# Fitting a nanobody to the helices of a DUF5618 protein

The site on this DUF5618 domain-containing protein, from the Bacteroidota/Chlorobiota group, posed a mixed chemical problem. Its helices and loops presented leucines and aromatic rings among lysines and glutamates, so a binder had to cover greasy surface without stranding charged groups away from water.

Target sequence: MQNINFKNEYTLEEAWRYFANAKETLLKSPIEYGRYSDSKYVREAAGIGYLAALKALDVYFVSKGIDKTKLPKSIEGYFDFIRKYIPLNGKLYAAMNIAYENLHILAYYRGGTAILMVKEGFENVKKIIELMSLFMNKRGTNPFPGRVNEDAVVYRRMRAGKRKKNQAQ

Starting nanobody: EVQLVESGGGLVQPGGSLTLSCAASGFIFSISVMAWYRQAPGKKRELVAYILSDGSSEYMKSVKGRFTISRDNAKNSVYLQMNSLRAEDTAVYYCAALGPGGSSLYWGQGTLVTVSS

Predicted complex (target, then binder):
């Protein structure tokens, strides 16, 4: 795909934008007795929120060199890709399961509007996007550039002094 | 400005323990994702453990059961308790914070851990 003069759709900024839009849509529904009272807005928000989770996962897979034409097309595919390509995936897997069940199945398909169920779904979408940011974002800001290697000097001196002290004790 | 200051590194014998600390400032700590990375000489920096804002955490396979990440939101600090240390744990350990909006990872200066008999 050519990306000249167009936004790259595979960015975590896009996933956060979907998430924010979903939350704004959800706020349009009044709340009564522990439920959102306008199921139209809940359904819309749940659909967009679930897409935010999928977008975040797709961004990660593309960043690892997976061709976008080979991205998963089913929930089972997404779980398989998480297990295959993402290390430290336990919390991510659990979050994806909750996002799928609460937003895609219960809210979007079945029309559920319980506040706690919907909020739990969105909290897990947020966790998914945060974890993808953490796992992808290997570049960081070092406020003390060029100072990491001075710890190696301290290490050698601390090693010598620590060894003597430990041996004497 | 975001600042992360690690401490607690040192020389320890195999089987020993160390506690690493990271004091954080310049961002809202209580809602942040915090992590520890490490880098051994000649190797790529690798994620050791992370802790979400709700206190839930996960570990790389080789340290699970030996290391514990924790956070104290009142002190704006994250910790790594390292028990049953092995020679392969020798590395510079870096505290990391997920930046505002989740777009950047900020790093500390690093603290050296040496496990040697």
């Amino acid at each position: 795909m050519q990306n000249i003069n167009f936004k790259n759709e595979y960015t975590l900024e896009e996933a956060w934008r979907y998430f924010a839009n979903a939350k704004e849509t959800l706020l349009k529904s009044p709340i009564e007795y522990g439920r959102y009272s306008d199921s139209k807005y809940v359904r819309e928000a749940a659909g967009i929120g679930y897409l935010a989770a999928l977008k975040a996962l797709d961004v990660y897979f593309v960043s690892k060199g997976i061709d976008k034409t080979k991205l998963p097309k089913s929930i089972e595919g997404y779980f398989d890709f998480i297990r295959k390509y993402i290390p430290l995936n336990g919390k991510l897997y659990a979050a994806m399961n909750i996002a799928y069940e609460n937003l895609h199945i219960l809210a979007y398909y079945r029309g559920g509007t319980a506040i706690l169920m919907v909020k739990e779904g969105f909290e897990n979408v947020k966790k998914i996007i945060e974890l993808m940011s953490l796992f992808m974002n290997k570049r960081g800001t070092n406020p003390f550039p060029g100072r990491v290697n001075e710890d190696a000097v301290v290490y050698r001196r601390m090693r010598a002094g620590k060894r003597k002290k430990n041996q004497a004790q | 400005e975001v600042q992360l200051v690690e401490s607690g590194g040192g020389l320890v014998q195999p089987g020993g323990s160390l506690t690493l600390s990271c004091a954080a400032s310049g961002f809202i700590f209580s809602i942040s994702v915090m992590a520890w990375y490490r880098q051994a000489p000649g190797k790529k920096r690798e994620l050791v453990a992370y802790i979400l804002s709700d206190g839930s955490s996960e570990y790389m396979k080789s340290v699970k059961g030996r290391f514990t990440i924790s956070r104290d939101n009142a002190k704006n600090s994250v910790y790594l308790q390292m028990n049953s240390l092995r020679a392969e744990d020798t590395a510079v350990y870096y505290c990391a914070a997920l930046g505002p909006g989740g777009s950047s990872l900020y790093w500390g200066q690093g603290t050296l851990v040496t496990v040697s008999s």

Residues are numbered sequentially along each chain, not by an antibody scheme. All structures and outcomes here were computed from predicted interfaces, and none was measured. Each candidate was compared with the working design, initially the starting nanobody.

## 1. L52→F

With L52→F in CDR2, the predicted ranking fell far below that of the working design. The leucine had rested against target K127, probably along the hydrocarbon stem of the lysine, whereas the phenylalanine candidate could not be placed reliably. A rigid ring may have been too bulky there.

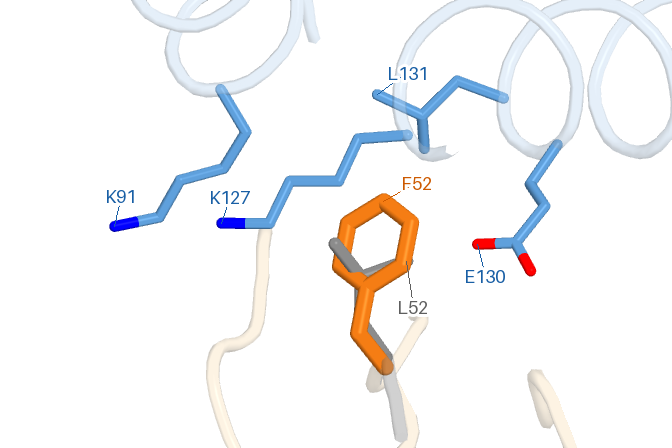
L52→F overlaid on the earlier pose, with the old side chain gray, the new one orange, and target K91, K127, E130 and L131 blue. Only one of the repeated predictions is pictured each time, with dashes for its possible hydrogen bonds; some don't hold up in repeat predictions, and the text doesn't count them.

## 2. S104→D

S104→D in CDR3 amounted to a large downgrade in predicted binding. The serine had made no consistent contact with the target, yet aspartate left the complex without a convincing arrangement. The contacts did not explain the loss.

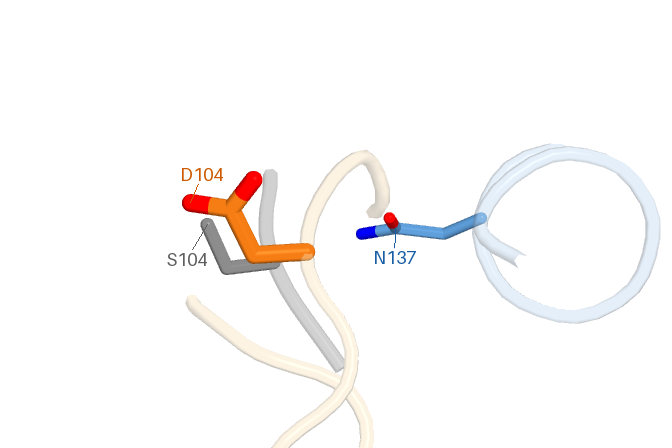
S104→D on the earlier pose, beside target N137.

## 3. E58→N

For E58→N in CDR2, the computed call was unfavorable. The glutamate had lain against target L88, G90 and K91 and hydrogen-bonded to the backbone of N89, G90 and K91. Asparagine, in a shifted pose, kept only a contact with K91. A carboxylate suits exposed backbone NH groups at the start of a helix, and the shorter, neutral amide probably could not stand in for it.

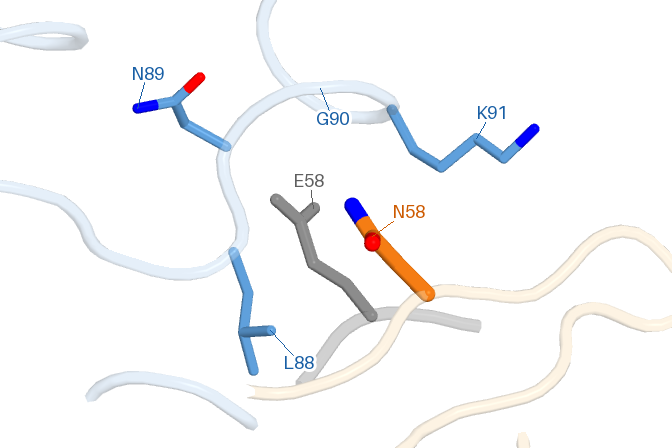
E58→N with target L88, N89, G90 and K91.

## 4. E58→H

With E58→H, the binder was predicted to rank far below the working design. No dependable pose emerged. Histidine can form hydrogen bonds, but its ring presumably lacked the charge and geometry with which glutamate had held the target backbone.

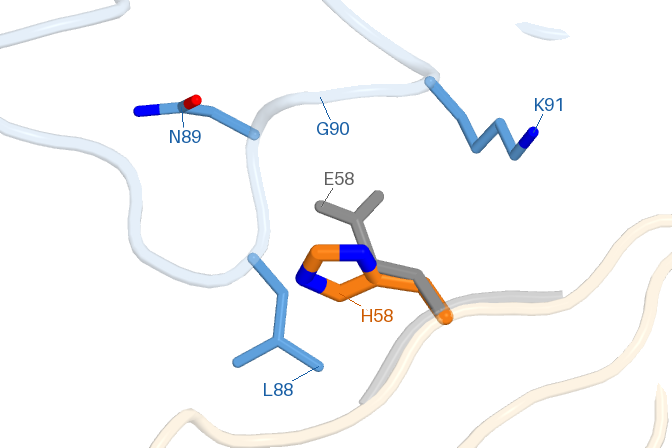
E58→H on the earlier pose, near target L88 through K91.

## 5. L52→E

L52→E came out as a severe downgrade in modelled binding. Although glutamate could in principle have paired with target K127, the candidate found no clear placement. Taken with the phenylalanine result, this suggested that the position needed a modestly sized aliphatic side chain.

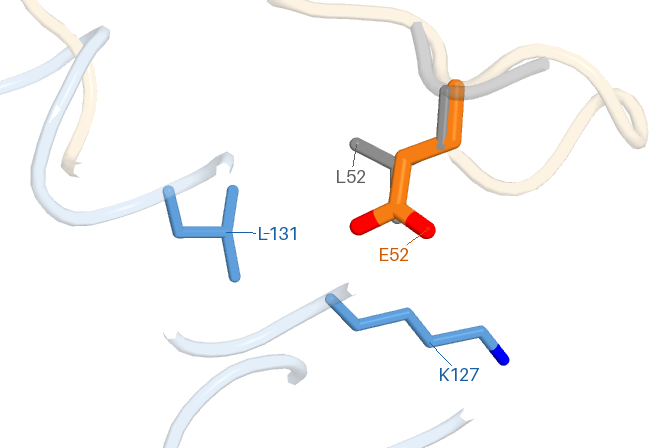
L52→E on the earlier pose, with target K127 and L131.

## 6. S104→L

The predicted verdict on S104→L was strongly unfavorable. As with aspartate, replacing a serine that had no regular target partner left the binding mode unresolved. Since charged and greasy replacements both fared badly, serine's small size may have mattered to the shape of CDR3.

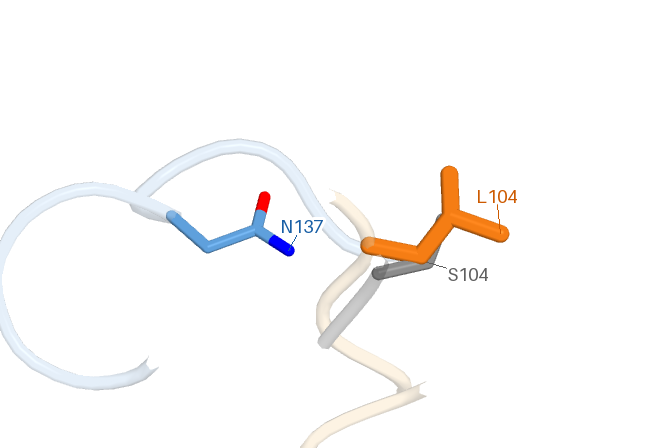
S104→L superimposed on the earlier pose, near target N137.

## 7. L98→F

With L98→F in CDR3, the candidate landed far below the working design in the predictions. Leucine had nestled against target E130 and S133, and phenylalanine yielded no trustworthy complex. The space against this helix was perhaps too tight for a ring.

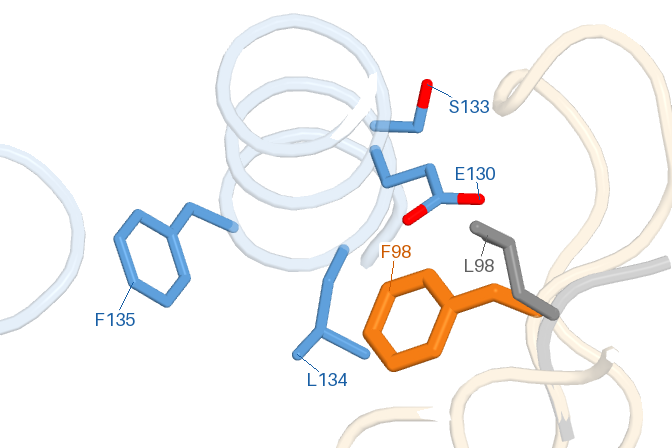
L98→F on the earlier pose, with target E130, S133, L134 and F135.

## 8. Y50→E

Y50→E in CDR2 was a major downgrade to expected binding. The tyrosine had covered target L88, L131, L134 and F135, the hydrophobic heart of the site. With glutamate the binder had no well-defined position, plausibly because a broad ring had given way to a charge that was costly to bury.

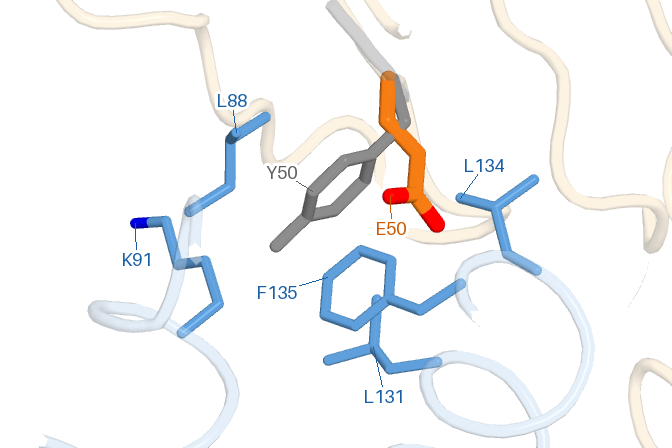
Y50→E on the earlier pose, among target L88, K91, L131, L134 and F135.

## 9. L105→F

For L105→F in CDR3, the computed call was neutral. Phenylalanine kept the leucine's contacts with target L134 and N137. As the pose shifted, it also reached G140 and formed a backbone-to-backbone hydrogen bond with T141. There was apparently room for a ring, but the extra contacts brought no clear benefit, and the working design kept leucine.

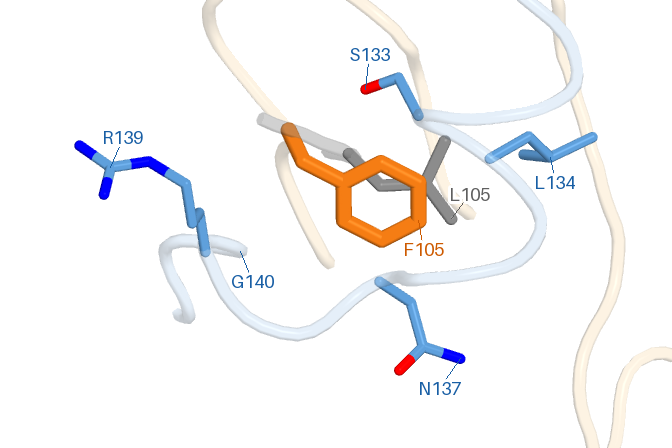
L105→F with target S133, L134, N137, R139 and G140.

## 10. G101→Y

With G101→Y in CDR3, the binder was predicted to rank above the working design. Glycine had offered only a backbone hydrogen bond to target W16. Tyrosine preserved it and laid its ring against target W16, F19 and K126, probably covering aromatic surface that glycine had left open.

The pose shifted, so that binder G102 gained a backbone hydrogen bond to target W16 while binder E58 lost its bond to target N89. The mutation was carried forward.

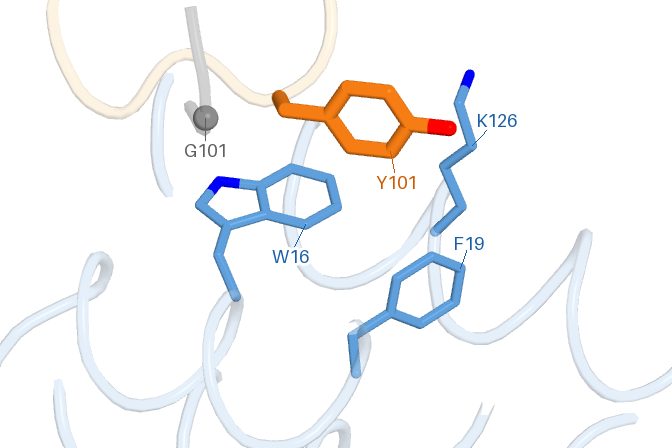
G101→Y with target W16, F19 and K126.

## 11. L98→Y

L98→Y proved a steep downgrade in predicted binding. Tyrosine retained target S133 but exchanged E130 for L134 and N137, and the binder moved. New contacts appeared, including hydrogen bonds from binder S53 to target E130 and from the binder's P100 backbone to target W16.

However, binder E58 lost its bonds to the target backbone at G90 and K91, and binder Y101 left target F19. As with phenylalanine, excess bulk seemed the likely problem.

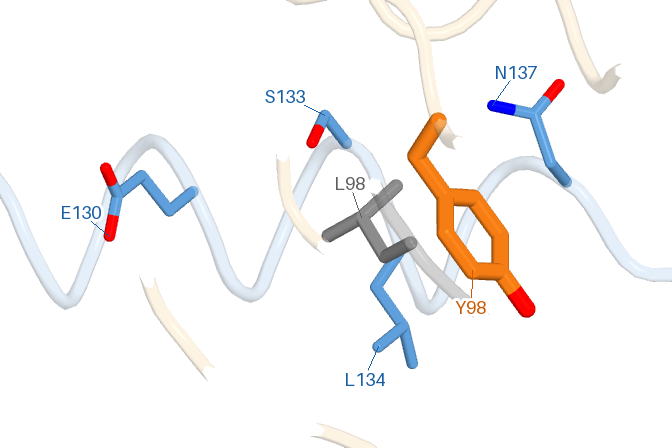
L98→Y with target E130, S133, L134 and N137.

## 12. D54→E

The modelled effect of D54→E in CDR2 was strongly unfavorable. Aspartate had formed a salt bridge with target K127 in the working design, and glutamate kept it in a shifted pose.

Binder V33 lost contact with target E130, and binder G102 lost its bond to target W16. Binder E58 no longer leaned on target K91, though it regained its bond to N89, and binder L47 reached target L134. Keeping the bridge with a longer side chain may have pushed the wider interface out of register.

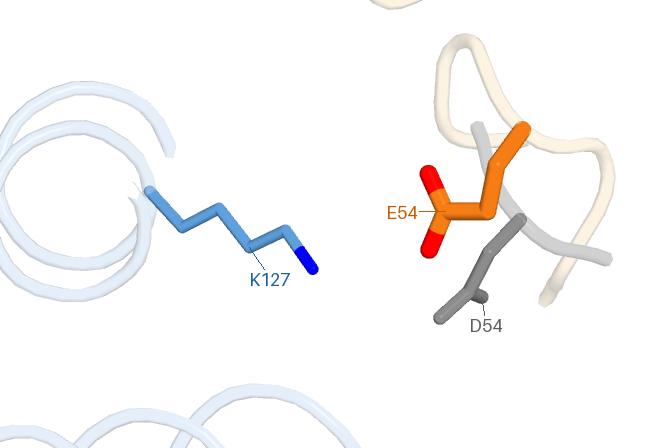
D54→E beside target K127.

## 13. E58→L

With E58→L, the computed ranking dropped far below that of the working design. Glutamate had touched target L88 and K91 while bonding to the backbone of G90 and K91, and leucine gave no credible pose. Its side chain could not make those bonds, and the results with asparagine and histidine likewise pointed to a need for the carboxylate.

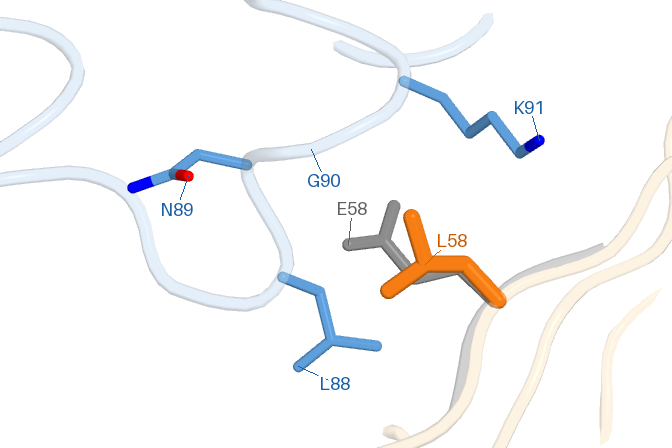
E58→L on the earlier pose, with target L88 through K91.

## 14. Y101→R

Y101→R was a downgrade to predicted binding. Tyrosine had engaged target W16, F19 and K126, whereas arginine found no lasting partner. In the shifted pose, binder G102 also lost its bond to target W16, although binder E58 recovered its bond to target N89. A flexible cation apparently suited this patch less well than a ring, and tyrosine stayed.

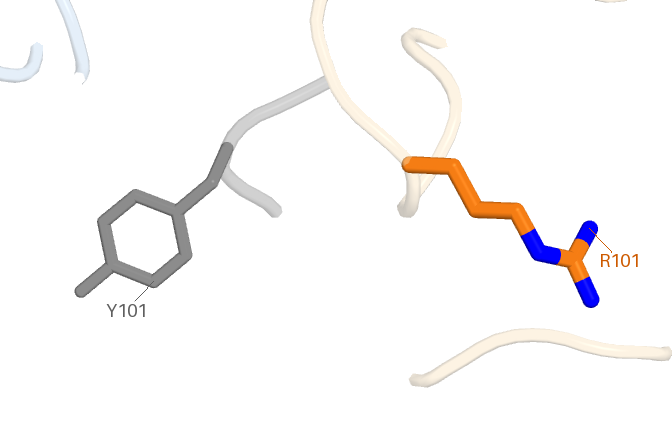
Y101→R, with the previous binder overlaid on the new pose.

## 15. S103→T

For S103→T in CDR3, the predicted call was favorable. Serine had only grazed target L12, E13, W16 and S133. Threonine settled against L12 and E13 and hydrogen-bonded to E13, and a shift in pose brought binder Y101 against target V154. The added methyl group probably supplied nonpolar contact while helping to orient the hydroxyl. This mutation was kept.

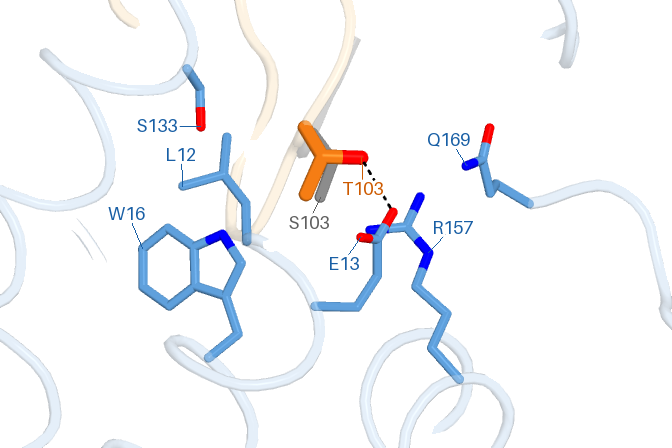
S103→T, with the previous binder overlaid on the new pose, near target L12, E13, W16 and S133.

## What the target wanted from a binder

The best design combined G101→Y and S103→T. It had a confidently modelled interface and ranked far above the starting nanobody in predicted binding.

Final sequence: EVQLVESGGGLVQPGGSLTLSCAASGFIFSISVMAWYRQAPGKKRELVAYILSDGSSEYMKSVKGRFTISRDNAKNSVYLQMNSLRAEDTAVYYCAALGPYGTSLYWGQGTLVTVSS

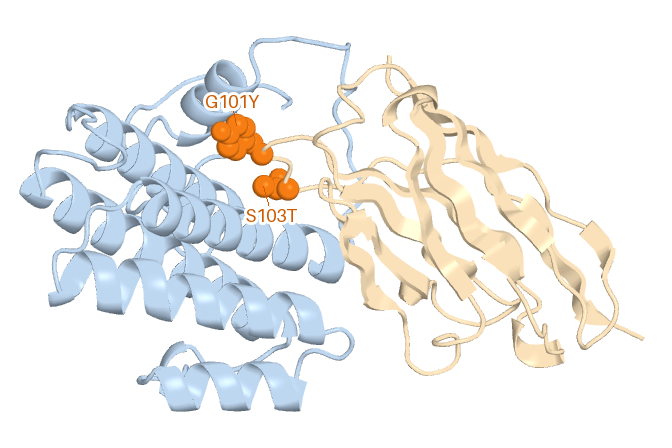
The final complex, with the target pale blue, the binder pale orange, and binder Y101 and T103 as orange spheres.

The predictions favored a binder that kept Y50 over the target's hydrophobic patch of L88, L131, L134 and F135, and the E58 carboxylate against the target backbone from N89 to K91. They preferred leucine at binder positions 52 and 98, and the short aspartate at 54 opposite target K127. The gains came in CDR3, from an aromatic ring at 101 against target W16 and F19 and a small, branched alcohol at 103 beside target L12 and E13.

Binder position 105 accepted either leucine or phenylalanine. Elsewhere on the binder, the predictions argued against rings at 52 or 98, charged replacements at 50, 52 or 101, a longer acid at 54, and giving up the glutamate at 58. They also favored leaving S104 small, even though it had begun without a steady partner on the target.